The starting design is a nanobody that has no dependable modelled position on its target, a protein translation factor SUI1 homolog from the DPANN group. The structures and binding effects described here may be plausible, but all are computed and none is measured.

Target sequence: MEICPKCGLPKEACICGKLIRSRQKIKIIRDKRRFGKIVTVVSGFDDESDLREIAKELKSELACGGTYKDKKIELQGDQVKKAKQKLINMEFEVEDM

Starting nanobody: QVQLVESGGGMVQPGGSLRLSCAASGFTISSYAKSWVRRAPGKGPEWVSYISSFRNRILYADSVKGRFTISRDNAKNTLYLQMNSLKPEDTALYYCARIDRSYNYQIYWGQGTQVTVSS

Computed backbone of the complex, before any changes:
């Protein structure tokens, strides 16, 4: 049985084409701060009303601290891989870095 | 460990109703999108319905629109499929699937619950 690599359903039951409606592309970058500290910056959101909840989901899933403002979410530490996985599972399109 | 257990299937006459349940353990049901998928005798898998983890987006296959309703109860960690106005072509083994985009190509399904619609 062949499996869709994007959604995990059998290819005959794949729904990926039905899910894409947004033009926003999320960017996730490492940002090196003073004294060698790393933060993960998540940006590219069109809809500001959801940012609070998205940040809550990221902080909870990744077990890290973080804040949000100015259409960006900042997460403590190097969370790029984990944040990408979580955002994809929340139906966001994430740019390859 | 991730586990999904479907229940609520059975035999019903055309026009009848059933509610399927999918009890989840090992993960929080609201953290992942879910689908109902069915497999009729002699056919491949067919997507039935989808509910997102975020923004509460809900989708249905054209063949079930207006008759089936997907929902979830986060307190019970359980997904539901309310099936009304059932037809013989709805006869199938119904599975609940966790959508895990870009994770590891692994399907998280239960064993399925049989729905049989016949006179």
């Amino acid at each position: 049985m062949e499996i869709c690599p994007k959604c995990g359903l059998p290819k005959e039951a794949c729904i990926c084409g039905k899910l894409i409606r947004s033009r926003q592309k999320i960017k996730i970058i490492r940002d090196k701060r003073r004294f060698g500290k790393i933060v993960t910056v998540v940006s590219g959101f069109d809809d500001e009303s959801d940012l609070r909840e998205i940040a809550k989901e990221l902080k909870s899933e990744l077990a890290c601290g973080g804040t949000y403002k100015d259409k960006k979410i900042e997460l403590q530490g190097d969370q790029v891989k984990k944040a990408k996985q979580k955002l994809i599972n929340m139906e966001f399109e994430v740019e390859d870095m | 460990q991730v586990q999904l257990v479907e229940s609520g299937g059975g035999m019903v006459q055309p026009g009848g109703s059933l509610r399927l349940s999918c009890a989840a353990s090992g993960f929080t049901i609201s953290s992942y999108a879910k689908s109902w998928v069915r497999r009729a005798p002699g056919k491949g898998p067919e997507w039935v319905s989808y509910i997102s983890s975020f923004r509460n987006r809900i989708l249905y296959a054209d063949s079930v629109k207006g008759r089936f309703t997907i929902s979830r109860d986060n307190a019970k960690n359980t997904l539901y499929l309310q099936m009304n106005s059932l037809k013989p072509e709805d006869t199938a083994l119904y599975y609940c699937a966790r959508i895990d985009r870009s994770y590891n190509y692994q399907i998280y399904w239960g064993q399925g619950t049989q729905v049989t619609v016949s006179s």

Numbering runs sequentially along each chain and follows no antibody scheme. Target residues are marked as such, and all others are the binder's. Each round alters the template, meaning the best design so far.

Q: Is the Tyr50Trp/Ser53Leu/Arg57Leu variant predicted to bind worse than the starting template?

A: Yes, it is worse. These changes make CDR2 more hydrophobic and remove a positive charge. Neither design settles into a reliable pose, so contacts cannot explain the drop.

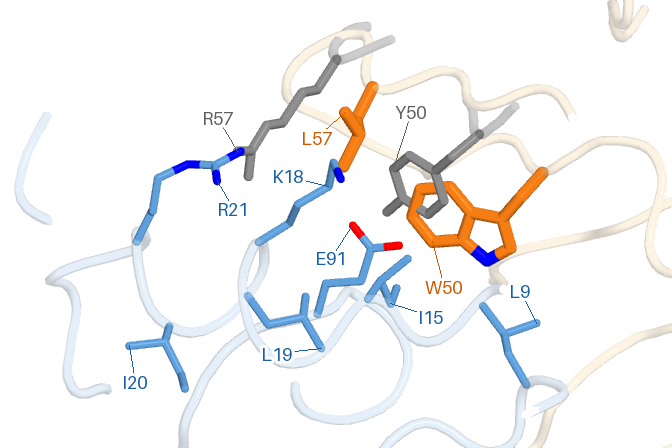
Tyr50Trp/Arg57Leu, with old side chains gray, new ones orange, and target residues, including Ile15, Lys18 and Glu91, blue. The close-ups each come from a single predicted structure, whose polar contacts are dashed; the discussion ignores those that don't recur across predictions.

Q: What does Ser35Met/Ser102Ala/Tyr103Arg do to predicted affinity?

A: It raises it, and this variant becomes the template. A defined pose emerges, with Met35 in CDR1 against target Leu9 and Ala102 in CDR3 against target Gln85 and Ile88. Arg103 finds no lasting partner. The nonpolar contacts plausibly help, though no single change can claim the gain.

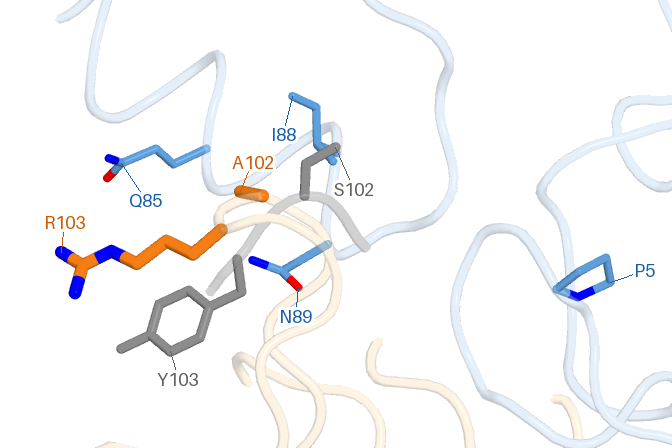
Ser102Ala/Tyr103Arg with target Pro5, Gln85, Ile88 and Asn89.

Q: Does modelled binding rise after Met35Phe/Ile99Phe/Arg101Ser?

A: No, it falls sharply, and the pose becomes uncertain. In the template, Arg101 forms a salt bridge with target Glu91 and hydrogen-bonds to the backbone of target Ala13. Serine lacks that charge and reach. Met35 and Ile99 both touch target Leu9, where two rigid rings may crowd each other.

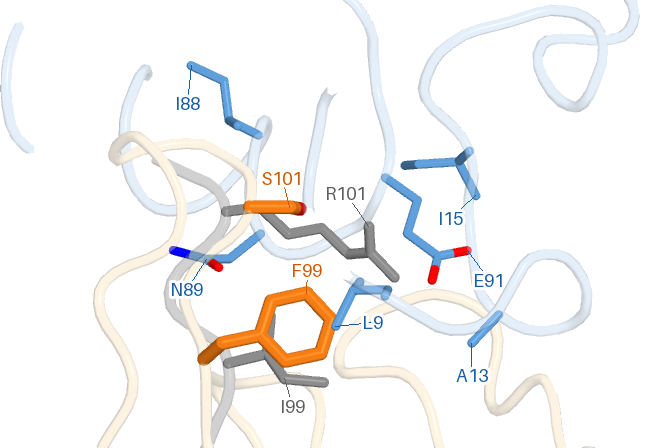
Arg101Ser/Ile99Phe laid onto the template's pose, with target Leu9, Ala13 and Glu91.

Q: Would you expect Leu59Ile/Arg101Tyr to help the binder engage the target?

A: Yes, it should help, and both changes carry forward. Tyr101 gives up the salt bridge but lies against target Ile15, Asn89 and Glu91, keeping its backbone hydrogen bond to target Asn89. A ring appears to suit this partly nonpolar surface. Ile59 rests on target Glu12, which leucine only grazes.

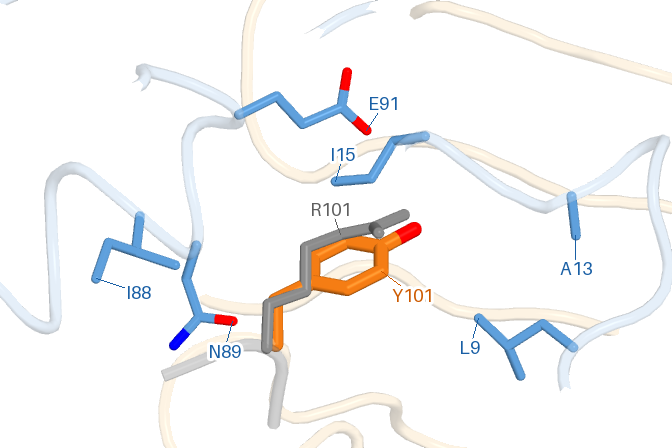
Arg101Tyr with target Ile15, Asn89 and Glu91.

Q: Is the Ser52Thr/Tyr101Thr/Tyr105Asn variant predicted to bind worse than the template?

A: Yes, far worse, with no trustworthy pose. CDR3 loses two rings, Tyr101 on target Ile15 and Tyr105 on target Cys7, Leu9 and Cys16. The smaller replacements probably cover too little surface, while Thr52 adds a branch where serine just brushes target Glu91.

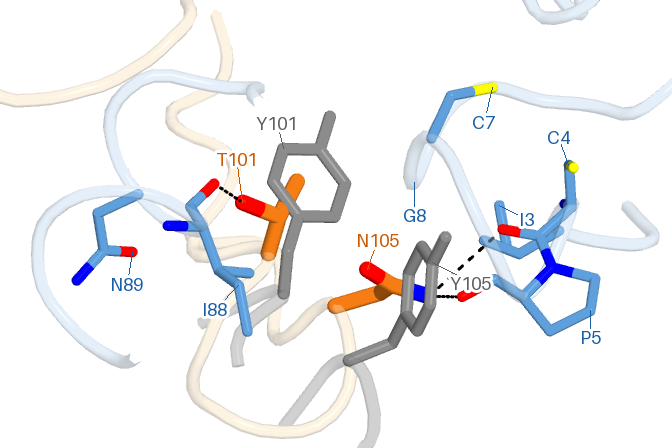
Tyr101Thr/Tyr105Asn with target Cys7, Ile88 and Asn89.

Q: How does Ser31Gln/Phe54Asn affect computed affinity?

A: It lowers it greatly, leaving the placement unresolved. The template's Phe54 nestles among target Glu53, Ile54, Glu57, Met90 and Phe92. Small, polar asparagine is probably a poor match for that patch's hydrophobic part. Glutamine may also be too long to reproduce Ser31's hydrogen bond to target Glu61.

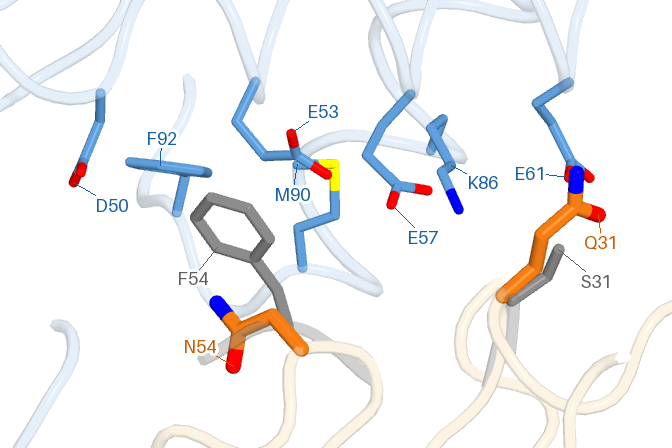
Phe54Asn/Ser31Gln laid onto the template's pose, with target Glu61, Met90 and Phe92.

Q: Does predicted binding rise with Ser52Lys/Phe54Lys?

A: No, it drops steeply, and no clear pose remains. Lysines might seem suited to target Glu53, Glu57 and Glu91 nearby. But Phe54 also covers target Ile54, Met90 and Phe92, and added charge apparently cannot substitute for that packing.

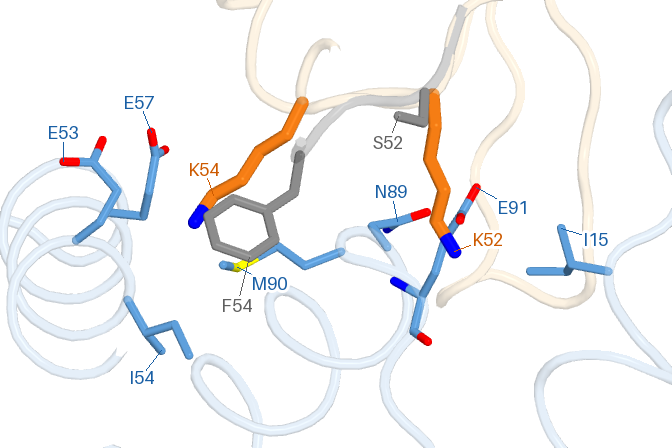
Phe54Lys/Ser52Lys laid onto the template's pose, with target Glu53, Glu57 and Glu91.

Q: Should Tyr32His/Tyr101Leu/Ala102Tyr be expected to aid engagement?

A: No, it should hinder it. Leu101 and Tyr102 both contact target Ile88, but His32 scarcely reaches target Asn89, on which Tyr32 rests. Hydrogen bonds from Ser31 to target Glu61 and from Asp100 to target Asn89 disappear. These losses seem to outweigh new packing by Tyr50 and Tyr105.

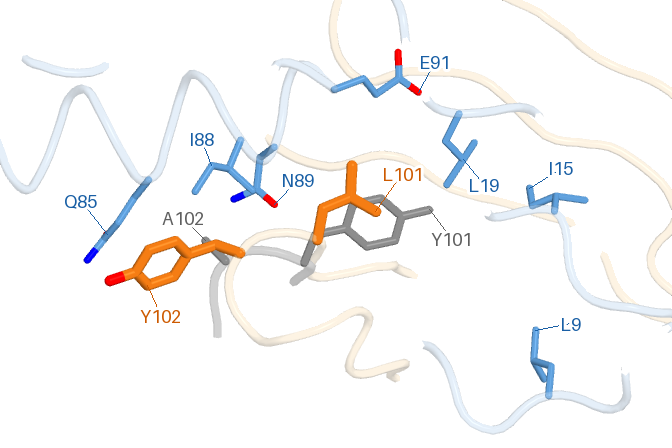
Tyr101Leu/Ala102Tyr with target Gln85, Ile88, Asn89 and Glu91.

Q: Is Ser53Thr/Arg55Lys/Asp100Tyr worse than the template in modelled binding?

A: Yes, much worse, and its position is unclear. Three polar links are at stake: Ser53 to the backbone of target Asn89, Asp100 to the same residue, and Arg55's salt bridge with target Asp50. Such links depend on geometry, so even the two conservative changes may contribute alongside the bulky tyrosine.

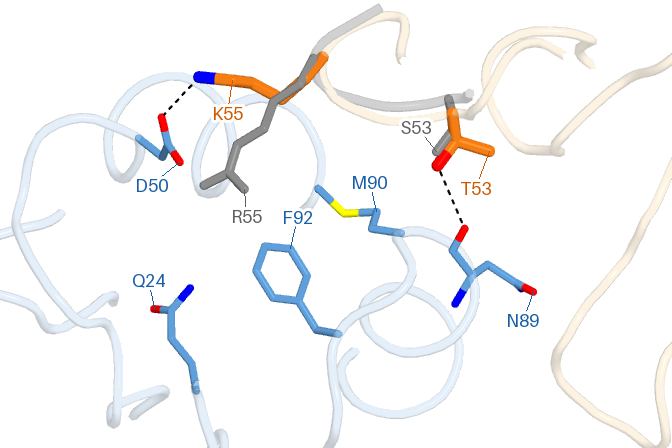
Arg55Lys/Ser53Thr with target Asp50 and Asn89.

Q: What does Tyr32Ala/Arg57Met/Ala102Met do to expected affinity?

A: It lowers it severely, and the binder cannot be reliably placed. Alanine removes the ring lying on target Asn89, and neutral Met57 cannot keep arginine's salt bridge with target Glu91. Bulk at 102 is a less convincing explanation, since tyrosine fits there in round eight.

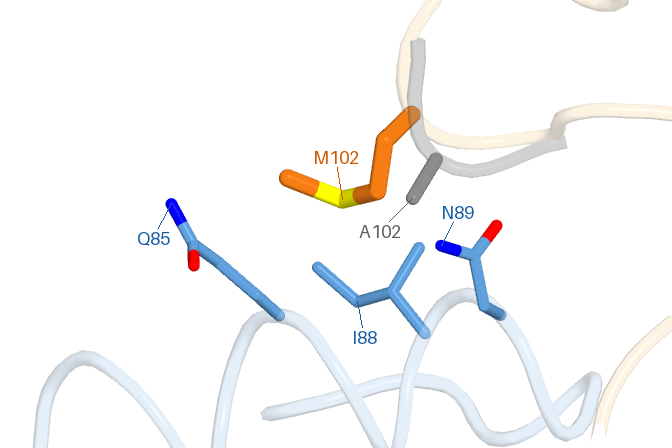
Ala102Met with target Gln85, Ile88 and Asn89.

Q: Does computed binding rise after Tyr50Trp/Phe54Ile/Tyr101Val?

A: No, it falls a long way, with no settled pose. Tyr50 touches target Ala13 and hydrogen-bonds to target Glu91, and tryptophan lacks its hydroxyl. Positions 54 and 101 trade broad rings for branched nonpolar groups, suggesting that shape matters as well as hydrophobicity.

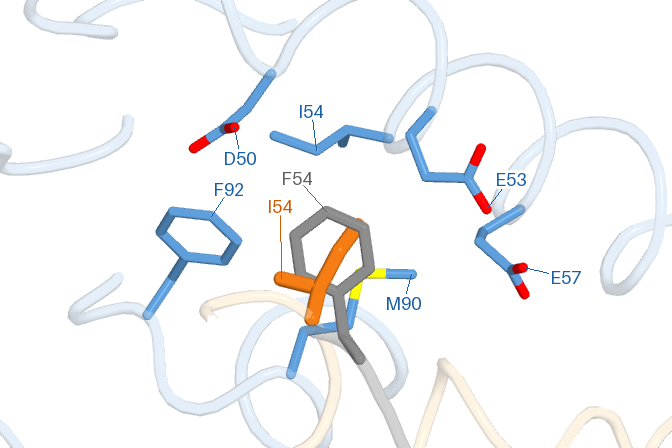
Phe54Ile with target Ile54, Met90 and Phe92.

Q: Would you expect Ser52Asn/Phe54Asp/Ala102Thr to help engagement?

A: No, it should hinder it badly, and the pose is again doubtful. Aspartate removes the Phe54 ring and brings negative charge to a site bordered by target Glu53 and Glu57, where repulsion is likely. The effects of Asn52 and Thr102 cannot be separated from this.

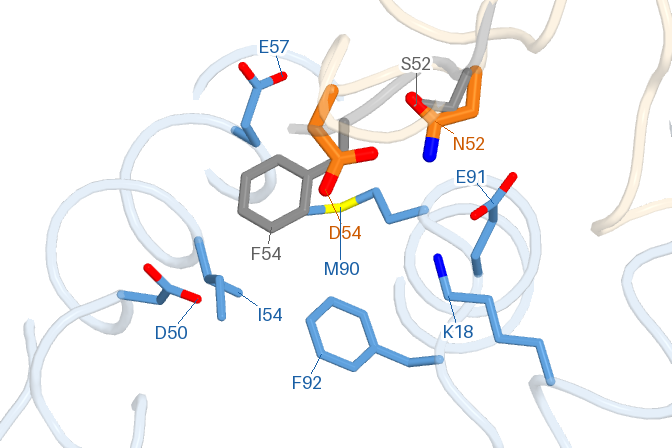
Phe54Asp/Ser52Asn laid onto the template's pose, with target Ile54, Glu57 and Glu91.

Q: Is the Ile59Leu/Ala102Ser/Tyr105Gly variant predicted to bind worse than the template?

A: No, it is better, and becomes the template. Leu59 now reaches target Met1 and Pro10 as well as Glu12, and Ser102 adds a hydrogen bond to target Asn89. Gly105 surrenders tyrosine's packing and Ile99 leaves target Leu9, but framework Trp47 gains target Ile3 and Leu9. Removing the ring may let the binder settle differently against this region.

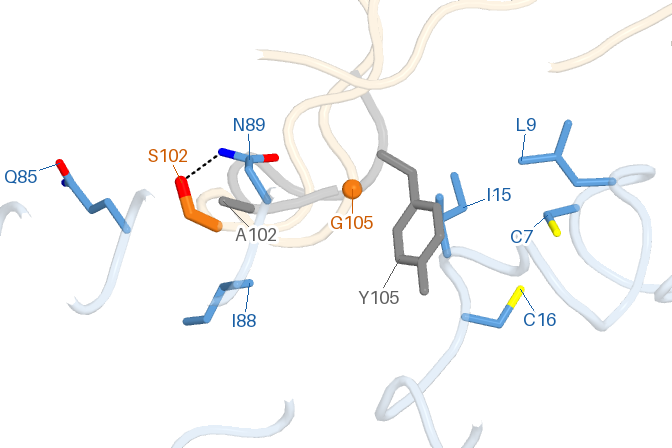
Ala102Ser/Tyr105Gly with target Cys7, Leu9, Cys16 and Asn89.

Q: What happens to predicted affinity with Lys34Met/Ser102Ala/Asn104Gly?

A: It rises, and all three changes are kept. Ala102 still meets target Gln85 and Ile88 and bonds to target Asn89 through its own backbone, so the hydroxyl seems dispensable. Positions 34 and 104 make little or no contact before or after, leaving the gain largely unexplained.

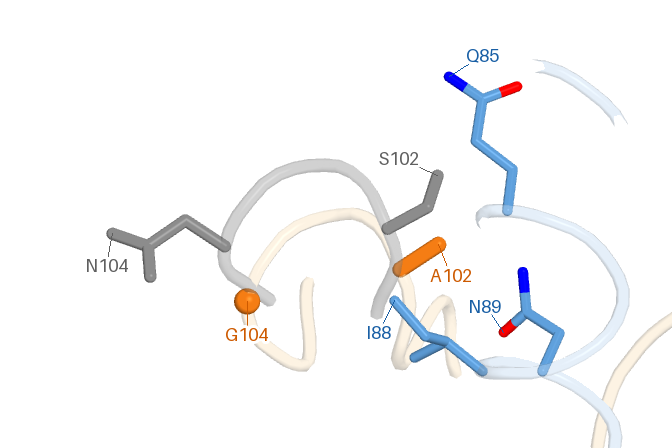
Ser102Ala/Asn104Gly with target Gln85, Ile88 and Asn89.

Q: Does modelled binding rise with Met35Val/Asp100Ser/Gly104Met?

A: No, it falls heavily as the binder shifts. Position 35 moves from target Pro10 to Leu9, Ser100 still bonds to target Asn89, and Met104 has no steady partner. Framework contacts grow, but Ser31, Tyr32 and Tyr50 lose target Glu61, Asn89 and Ala13 respectively, apparently a poor trade.

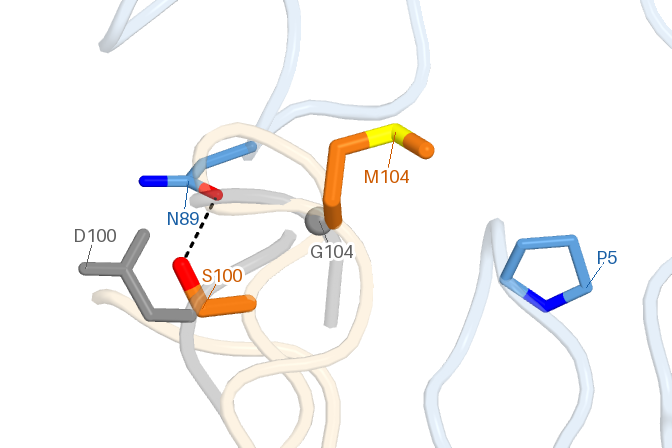
Asp100Ser/Gly104Met with target Pro5 and Asn89.

Q: Is Ser31Ala/Tyr32Ser/Tyr101Ser expected to help the binder engage?

A: No, it should hinder it strongly, and no convincing pose is found. Tyr101 by now spans target Leu9, Ile15, Ile88, Asn89 and Glu91 and hydrogen-bonds to the backbone of target Ala13. Serine probably cannot bridge that distance. Ser31's hydroxyl and Tyr32's ring, both used at the interface, also go.

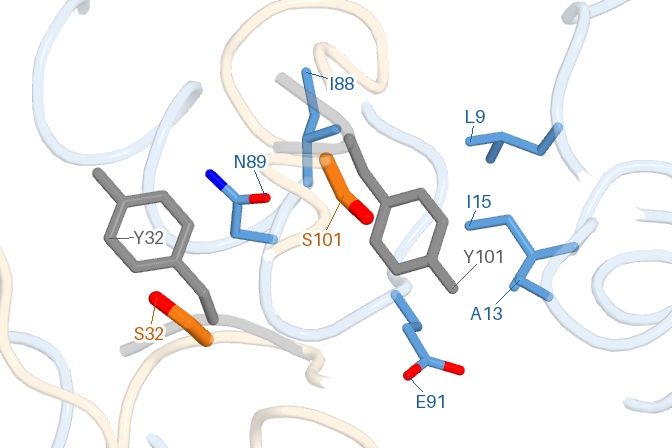
Tyr101Ser/Tyr32Ser laid onto the template's pose, with target Ala13, Ile15 and Asn89.

Q: Is Phe54Arg/Asp100Ser/Ala102Ser computed to bind worse than the template?

A: Yes, far worse, with its placement in doubt. Serines at 100 and 102 have each bonded to target Asn89 in other variants, so suspicion falls on losing Phe54's packing against target Met90 and Phe92. Still, Asp100Ser also accompanies the large drop in round fifteen.

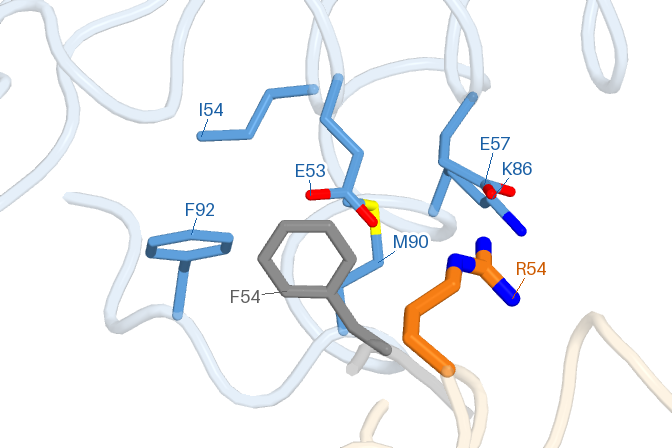
Phe54Arg laid onto the template's pose, with target Glu57, Met90 and Phe92.

Q: What does Ala33Tyr/Arg57Trp/Tyr101Lys do to modelled affinity?

A: It lowers it markedly, and the pose is undetermined. Replacing Arg57 removes a positive charge now close to target Lys18, but any relief seems overwhelmed. Lysine lacks Tyr101's flat packing face, and Tyr33 may crowd the spot where alanine skims target Glu91.

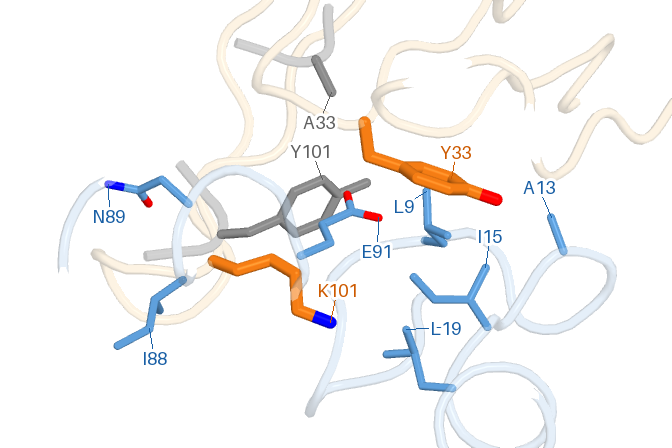
Tyr101Lys/Ala33Tyr with target Ile15, Asn89 and Glu91.

Q: Does predicted binding rise after Ser31Asp/Met35Lys/Ala102Val?

A: No, it falls sharply. Asp31 gains a salt bridge with target Lys86 but sits near target Glu57 and Glu61, which probably repel it. Lys35 bonds to the backbone of target Cys7 while bringing charge beside nonpolar target Leu9. Both Val102 and Asp100 lack the template's hydrogen bonds to target Asn89.

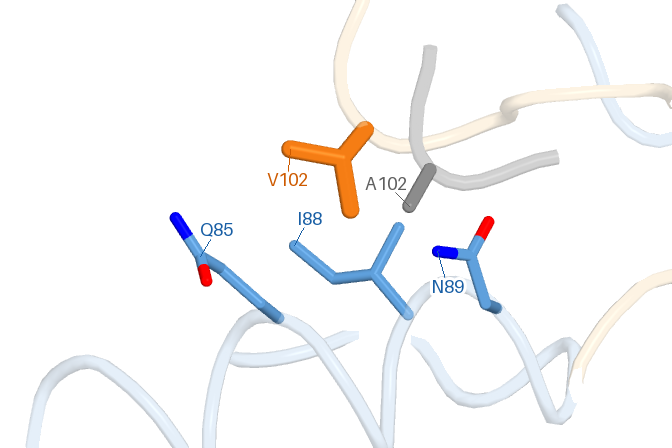
Ala102Val with target Gln85, Ile88 and Asn89.

The best design overall comes from round fourteen and differs from the start by Lys34Met/Ser35Met/Arg101Tyr/Ser102Ala/Tyr103Arg/Asn104Gly/Tyr105Gly. It is predicted to bind far better than the starting nanobody, with moderate confidence in its modelled interface.

Final nanobody: QVQLVESGGGMVQPGGSLRLSCAASGFTISSYAMMWVRRAPGKGPEWVSYISSFRNRILYADSVKGRFTISRDNAKNTLYLQMNSLKPEDTALYYCARIDYARGGQIYWGQGTQVTVSS

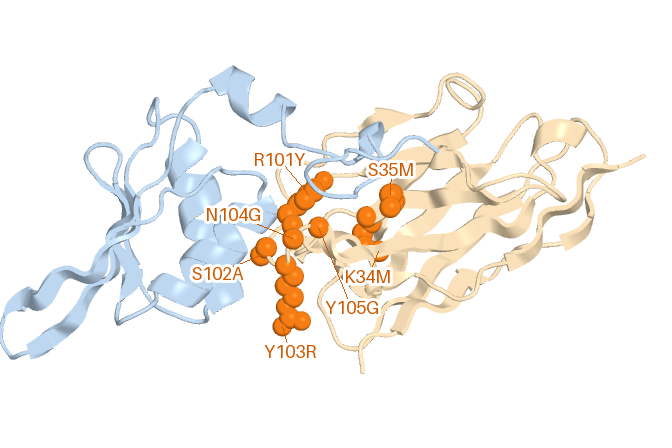
The whole final complex, with the target pale blue, the binder pale orange, and side chains that differ from the start as orange spheres.

For this target, the predictions favor two aromatic anchors, although changes always come in groups and individual roles are inferred. Phe54 covers the patch around target Ile54, Met90 and Phe92, and every variant replacing it fares far worse. Tyr101 joins the target's Leu9 to Ile15 stretch with its Ile88 to Glu91 stretch. Arginine and leucine can hold a pose there, but the best designs use tyrosine.

Around these anchors, the favored binder surrounds target Asn89 with the Tyr32 ring and hydrogen bonds from Ser53, Asp100 and the backbones of Tyr101 and a small residue at 102, alanine in the best design. It meets target Glu61, Glu91 and Asp50 with the Ser31 hydroxyl, the Tyr50 hydroxyl and the Arg55 charge respectively. Nonpolar Met35, Ile99 and Ile107 cover target Leu9 and Pro10, and framework Pro45 and Trp47 hold target Met1, while glycine suffices at 104 and 105.

The predictions argue against shrinking either anchor, swapping Phe54 for a charged residue, placing an acid at 31, or gaining new contacts at the cost of those around target Asn89.